Shaping a nanobody against a Plasmodiidae high mobility group protein

A methionine, oily and flexible, lies on a helix among the many lysines and arginines of this site. The target is a high mobility group protein from Plasmodiidae, possibly a single domain of it, and the binder is a nanobody. All structures and outcomes here come from computer prediction, and none has been confirmed by experiment.

Target sequence: MYIYYILSSVLYMSSYIFYEFVSKQIDKMATKTQKKVIKKQNKKKKKDPLAPKRALSAYMFYVKDKRLEIIQERPELAKEVAQVGKLIGEAWGQLTPAQKAPYEKKAELDKVRYSKEIEEYRKTKE

Starting nanobody: QVQLQESGGGLVQAGGSLRLSCAASGSDYRIDEMGWYRQAPGKQREFVAISTDDRTVYAGSVKGRFTISRDNAKNTVYLQMNSLEPEDTAVYYCNVLEDFKLYWGQGTQVTVSA

Modelled complex:
Amino acid sequence: MYIYYILSSVLYMSSYIFYEFVSKQIDKMATKTQKKVIKKQNKKKKKDPLAPKRALSAYMFYVKDKRLEIIQERPELAKEVAQVGKLIGEAWGQLTPAQKAPYEKKAELDKVRYSKEIEEYRKTKE
Amino acid sequence: QVQLQESGGGLVQAGGSLRLSCAASGSDYRIDEMGWYRQAPGKQREFVAISTDDRTVYAGSVKGRFTISRDNAKNTVYLQMNSLEPEDTAVYYCNVLEDFKLYWGQGTQVTVSA
Repeated sequence: MYIYYILSSVLYMSSYIFYEFVSKQIDKMATKTQKKVIKKQNKKKKKDPLAPKRALSAYMFYVKDKRLEIIQERPELAKEVAQVGKLIGEAWGQLTPAQKAPYEKKAELDKVRYSKEIEEYRKTKE
Repeated sequence: QVQLQESGGGLVQAGGSLRLSCAASGSDYRIDEMGWYRQAPGKQREFVAISTDDRTVYAGSVKGRFTISRDNAKNTVYLQMNSLEPEDTAVYYCNVLEDFKLYWGQGTQVTVSA
């Protein structure tokens, strides 16, 4: 009978404490997944085309700019979302706070836009 | 989850024209990037055109003959295909990019007869 070791980072650990740690991590993952599933289902039920679109984060603004630059140079990469996203994420991680500041400003302005639009939308539902 | 509704494919003689459309719904974010790809039998899916708010980009083989456009109020992208050639025969797929994931339409067949 072959035994496969699924937890590759913890070899030769046999203590009860290890099992308790793994159990807690599995429970945290299950709870997070359950909340994500509920949110996804609620989004499907609440998709009013007149509802305001969500605010973009600073990172989302950065990705939009960088992706456009890459696709302008190499259009064949447009479908390689995971590959391009990895490159952009690494670049974002290397930015200084000063370099991130323009994107943080865009995100703050979009947060203000969303706040105004959602307030007005809620009034139209009375 | 974004849903895509395509239309406009069909059979046309060489030199003719077709207009494809694809409406997107169900997005939580503003959709900026929308595009068209195609896949001929036995070939890999290839880039045709992309539209963002800032620009359009075309594959070299369709530049000057195809025009991508959009109606942001309807989240709808169009592909006007003029001067069609038999080599344009393929299944045409629309796509959108939202939250770092591409969503694809079911595809529509375009057949250009000699």

Numbering runs sequentially along each chain, without an antibody scheme. Swaps are always in the binder, and each candidate is compared with the template, the best design so far, beginning with the starting nanobody.

The first candidate is Y29N+D32T+E33F, all in CDR1. Y29 rests on the target's R54, L56 and M60, while D32 and E33 form salt bridges with its K64 and R67. Would you agree that this variant binds better? Disagree: it is predicted to bind far worse. No reliable pose emerges, so new contacts are unknown. Losing an aromatic ring and both acids beside a basic surface is plausibly costly, but no single swap can be blamed.

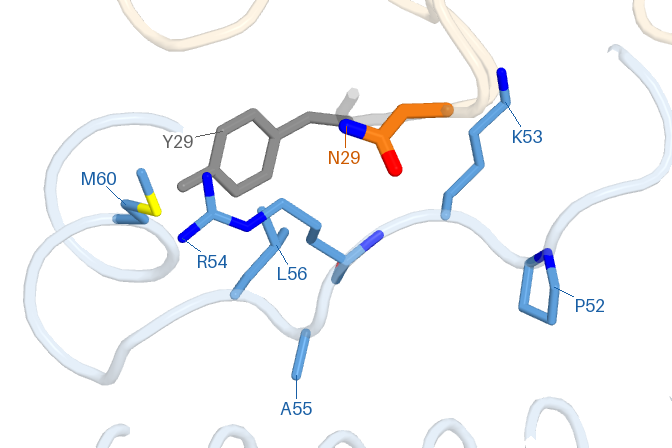
Y29N laid onto the earlier pose near target R54, L56 and M60, with the old side chain gray, the new one orange and target residues blue. These views use one predicted model apiece and draw its polar contacts as dashes; the discussion ignores those that don't recur across predictions.

What happens with E33K+F100L+L102S? E33 pairs with target R67, and in CDR3, F100 lies against the target's Y59 and V63 and L102 against its K79 and V81. Predicted binding gets much weaker, again without a dependable pose. A lysine facing an arginine is a reasonable suspect, although both CDR3 side chains also shrink.

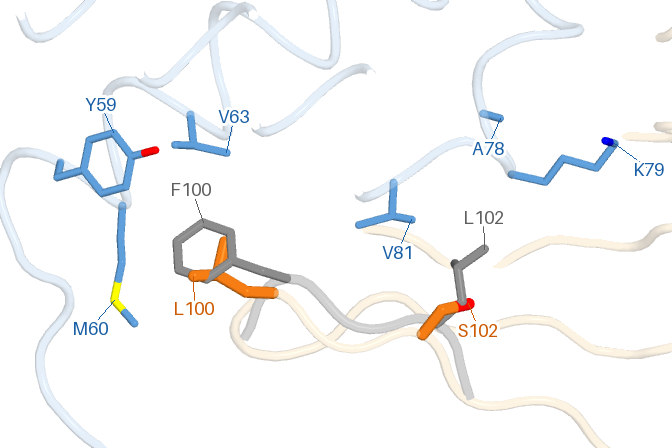
F100L and L102S laid onto the earlier pose near target Y59, V63, K79 and V81.

In CDR2, T52 touches target L68. Does the binder attach better after T52I? Yes, it is predicted to. Isoleucine reaches the target's K64 and R67 as well as L68, probably because a larger nonpolar group suits both the leucine and the carbon stems of the basic residues. The pose shifts: binder D53 gains a salt bridge to target K64 and D32 one to target K53, while S27 and D28 lose backbone hydrogen bonds. T52I enters the template.

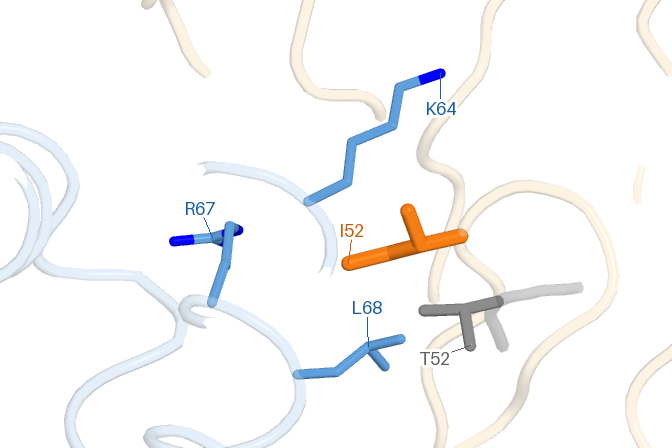
T52I beside target K64, R67 and L68.

D32 now pairs with the target's K53 and K64 and packs against the latter. How does D32E affect binding strength? The predicted strength decreases. Glutamate keeps the K64 salt bridge but packs on K53 instead, without pairing with it. The charge is unchanged, so the extra carbon probably places the acid less well.

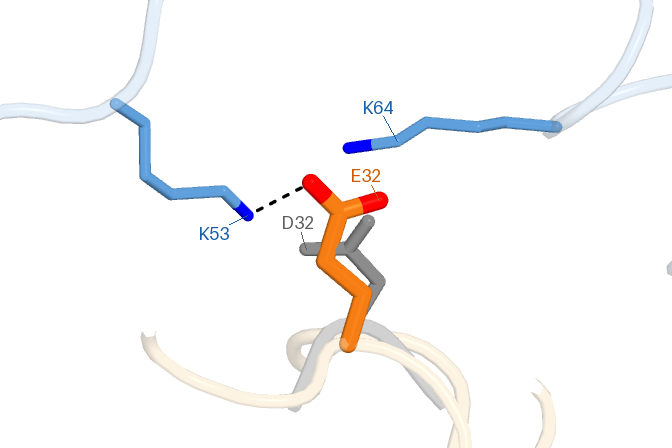
D32E with target K53 and K64.

S27, in CDR1, only grazes target K47. Is it fair to claim that S27N makes a better binder? No, the two are predicted to be about equal. In a shifted pose, N27 makes a backbone hydrogen bond to target K53, D28 regains its hold on target R54 and Y29 returns to target L56. D32 loses its salt bridge to K53, which may offset these gains. The template stays.

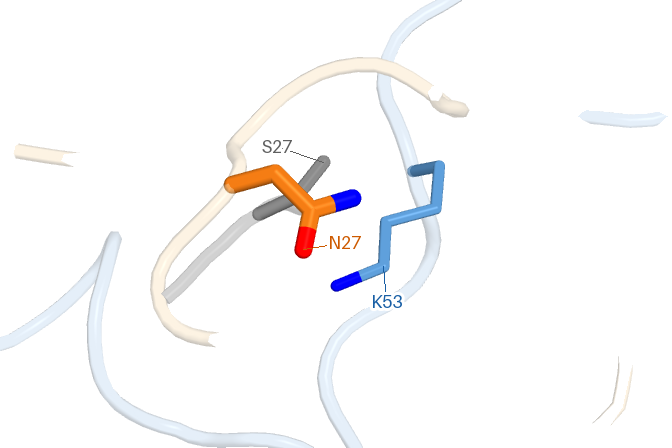
S27N near target K53, with the old binder laid onto the new pose.

What becomes of binding with Y29F+D32N+L102D? Y29 sits against the target's P52 and K53, D32 pairs with its K53 and K64, and L102 covers its K79 and V81. Predicted binding is roughly unchanged. The pose moves, F29 hardly reaches K53, N32 keeps only packing on K64, and D102 keeps V81. Binder F100 picks up target V63. The salt bridges at position 32 seem dispensable, though the swaps may compensate for one another.

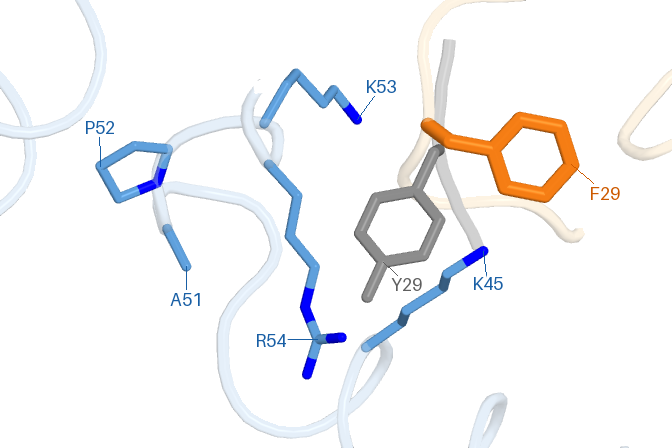
Y29F near target P52, K53 and R54.

Y29Q+R30Y+D32F starts from those same Y29 and D32 contacts, with R30 just brushing the target's P49 and K53. Will this binder attach better than the template? Yes, the model predicts that it will. F32 packs on the target's M60 and K64, Q29 lies against its R54, and Y30 scarcely touches K53. As the pose shifts, S27 regains its backbone hydrogen bond to K53 and D28 forms a salt bridge with R54. A ring over methionine and a lysine stem is an attractive explanation, but this candidate cannot divide the credit. All three swaps join the template.

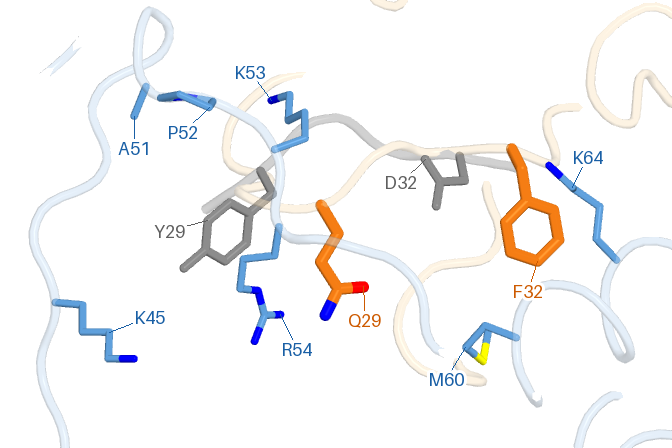
Y29Q and D32F among target K53, R54, M60 and K64.

E33 still packs against target R67 and forms a salt bridge with it. What is the impact of E33K alone? Predicted binding strength falls sharply, and no trustworthy pose remains. The likely cause is that attraction to the arginine becomes repulsion. This swap could by itself account for the result of E33K+F100L+L102S.

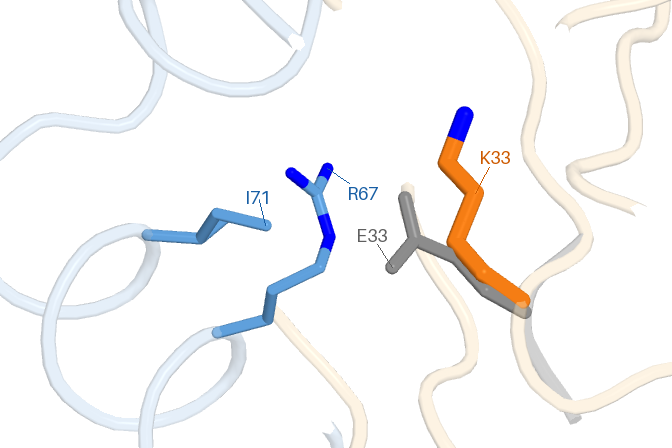
E33K laid onto the earlier pose near target R67 and I71.

G26 in CDR1 skims target K47, R55 in CDR2 pairs with target D65 and packs on L68, and L102 contacts target K79 and V81. Suppose someone claims that G26F+R55W+L102W binds better: do you agree? Disagree, as it is predicted to be far worse. The model settles on no pose with confidence. Crowding by the large rings or the loss of R55's charge could be responsible, and the swaps cannot be separated.

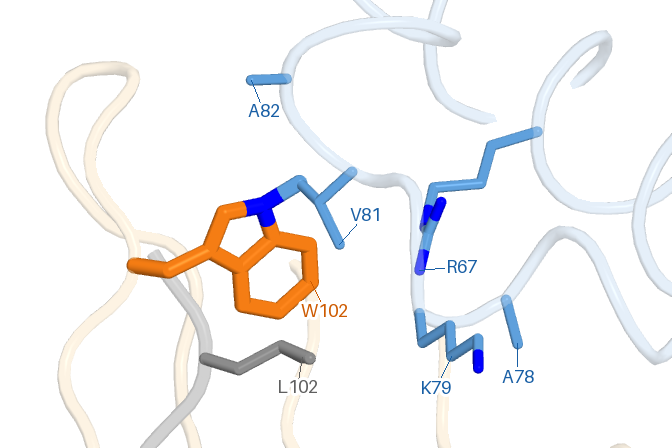
L102W near target R67, K79 and V81.

L97, in CDR3, packs against the target's R67 and V81. What happens if we choose L97Q? Binding is predicted to get much weaker. Glutamine keeps V81 but loses R67, and a new contact between binder F100 and target G85 does not compensate. A polar amide is probably ill suited to the space between a valine and an arginine's carbon stem.

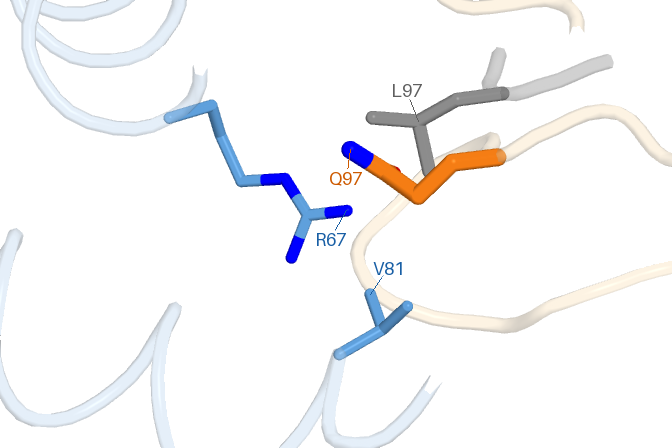
L97Q with target R67 and V81.

F32 lies on the target's M60 and K64. Can you say whether the binder attaches better after F32K? It is predicted to attach far less well. K32 leaves both partners and barely reaches target L56. The pose shifts, and binder S27, D28 and Q29 lose interactions with the target's K53 and R54. Lysine apparently cannot replace the ring's packing, and the neighboring loop suffers too.

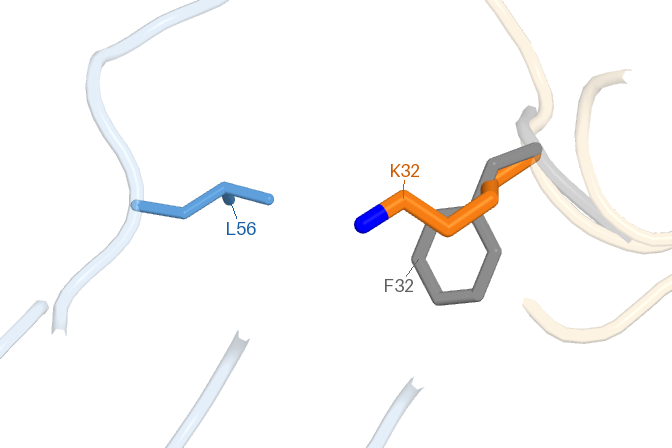
F32K near target L56, with the old binder laid onto the new pose.

Y30 makes only glancing contact with target K53. What effect does Y30S have? Predicted binding strength is essentially unaffected. Serine touches K53 just as lightly, and framework F47 gains a contact with target A78. The tyrosine ring therefore seems to contribute little, though it remains in the template.

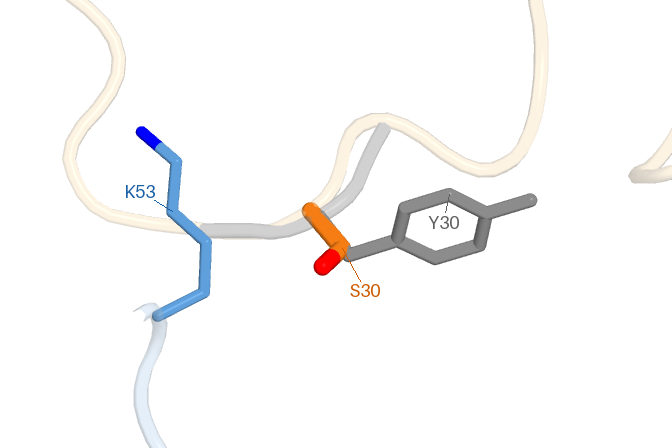
Y30S near target K53.

F100 now contacts the target's Y59, M60 and V63. Would you accept the claim that F100V is a better binder? No, the prediction is about equal. Valine keeps only M60, so a small nonpolar side chain seems adequate here. The contacts do not explain why losing the other partners costs so little.

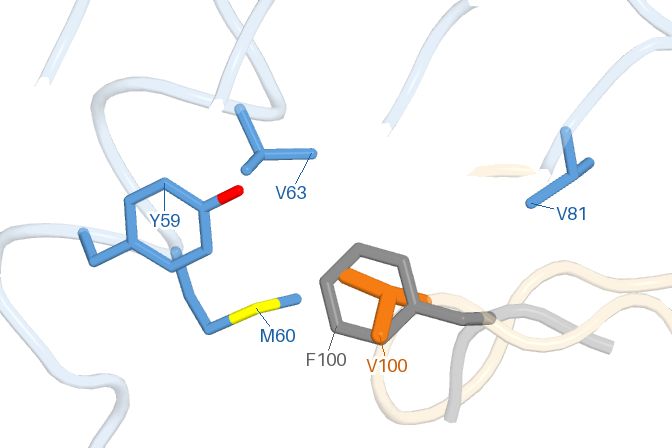
F100V among target Y59, M60, V63 and V81.

S27 makes a backbone hydrogen bond to target K53. Where does S27L leave binding? Roughly where it was, according to the prediction. Leucine finds no steady partner, and D28 loses its salt bridge with target R54, while binder D28, F47 and V57 gain packing on target K47, A78 and L68, respectively. Together with S27N, this suggests a tolerant edge of the interface.

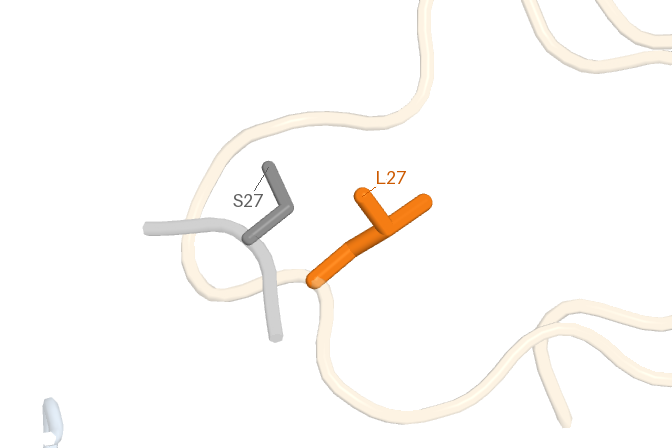
S27L, with no target residue close enough to be drawn.

With F32 again resting on the target's M60 and K64, does F32R help the binder attach? No, it is predicted to attach about as before. Arginine gives up M60 but packs on K64 and hydrogen bonds to its backbone. The shifted pose loses CDR1 interactions with target K53 and R54, while binder I52 gains target I71 and V57 gains target P75. These gains may balance the losses, and positive charge alone evidently cannot explain the F32K result.

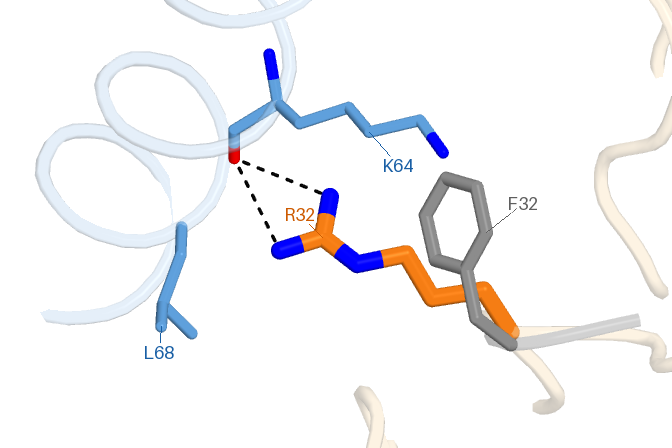
F32R with target K64 and L68, the old binder laid onto the new pose.

What does F100L do to binding strength, given that F100 packs on the target's Y59, M60 and V63? The predicted strength increases. Leucine lets go of Y59 but holds M60 and V63. It may fit this nonpolar patch more comfortably than a rigid ring while reaching farther than valine, although the contacts alone do not show why it gains. F100L, seen earlier only alongside other swaps, enters the template.

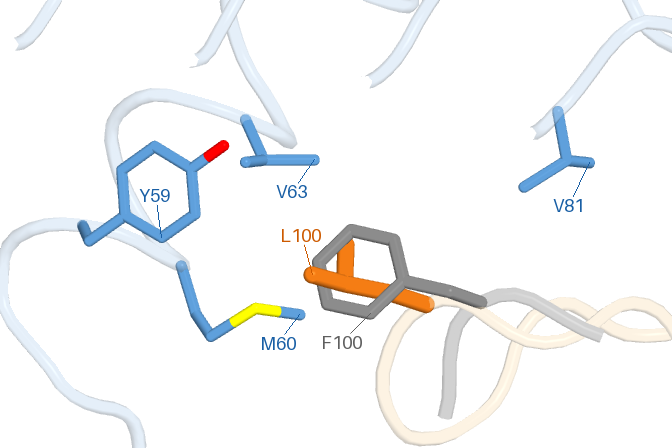
F100L among target Y59, M60, V63 and V81.

F32 covers the target's M60 and K64, I52 its K64, R67 and L68, and L100 its M60 and V63. Is the claim that F32D+I52N+L100G binds better one you would share? Disagree: predicted binding is far worse. D32 hardly touches K64, G100 has no steady partner, and N52 keeps L68 and hydrogen bonds to the K64 backbone. The pose shifts, and S27 and D28 lose backbone hydrogen bonds. Removing so much nonpolar surface probably does the damage, with each swap's share unknown.

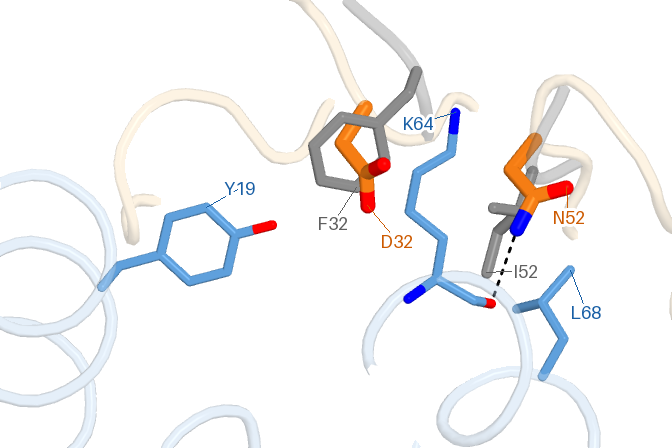
I52N and F32D near target K64 and L68, with the old binder laid onto the new pose.

What follows from D28G+V57I+L100F? D28 holds target R54 through a backbone hydrogen bond, packing and a salt bridge. V57, in CDR2, touches the target's I71 and Q72, and L100 its M60 and V63. Predicted binding gets weaker. G28 keeps only the backbone bond, I57 retains both partners, and F100 trades V63 for Y59. Binder E33, Y37 and I50 also lose interactions. Undoing F100L could be enough, so the value of D28's side chain stays uncertain.

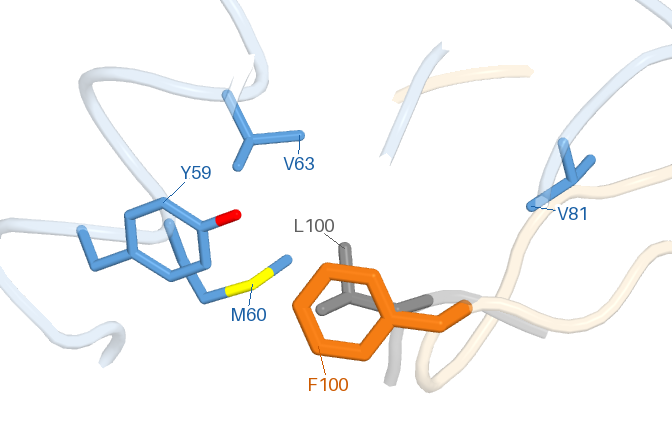
L100F among target Y59, M60, V63 and V81.

F32D alone puts the starting aspartate back where the ring packs on target M60 and K64. Does the binder attach better? No, it is predicted to attach far less well. D32 forms salt bridges with the target's K53 and K64 but leaves M60, and in the shifted pose S27 and D28 lose their backbone hydrogen bonds. The ring's packing and the pose it supports appear to outweigh those charge pairs, which suggests that D32F matters in Y29Q+R30Y+D32F.

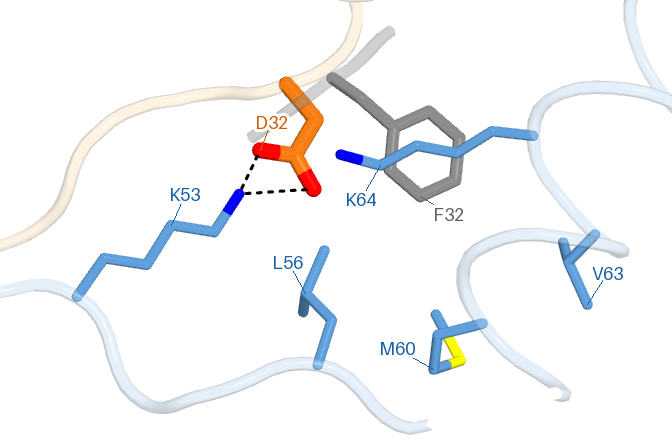
F32D among target K53, M60 and K64.

The best design overall carries Y29Q+R30Y+D32F+T52I+F100L. It is predicted to bind far better than the starting nanobody, with a confidently modelled interface.

Final nanobody: QVQLQESGGGLVQAGGSLRLSCAASGSDQYIFEMGWYRQAPGKQREFVAISIDDRTVYAGSVKGRFTISRDNAKNTVYLQMNSLEPEDTAVYYCNVLEDLKLYWGQGTQVTVSA

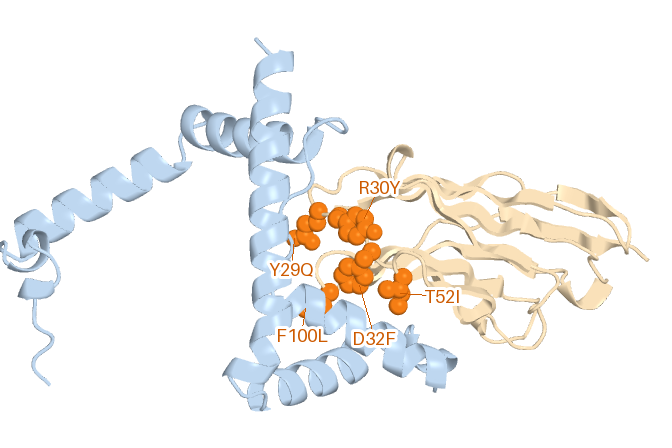
The whole final complex, with the target pale blue, the binder pale orange and the side chains that differ from the start as orange spheres.

For so basic a target, the predictions favor a good deal of nonpolar packing. They favor isoleucine at binder position 52 against the target's K64, R67 and L68, leucine at 97 against its R67 and V81, and leucine at 100 against its M60 and V63. At 32 they favor phenylalanine over target M60 and K64, with arginine a comparable alternative in a different pose. The clearest case for an acid is E33, facing target R67.

Binder positions 27 and 30 appear tolerant. D28, Q29, D53, R55, V57 and L102 contact the target, as do framework Y37, F47 and W104 and CDR2's I50, but their individual worth is unsettled. The predictions argue against lysine at 33, glutamine at 97, and lysine or an acid at 32, and they counsel caution about adding several bulky rings or removing several nonpolar side chains at once. Above all, they favor keeping the target's M60 and neighboring helical surface well packed, even at the price of a salt bridge.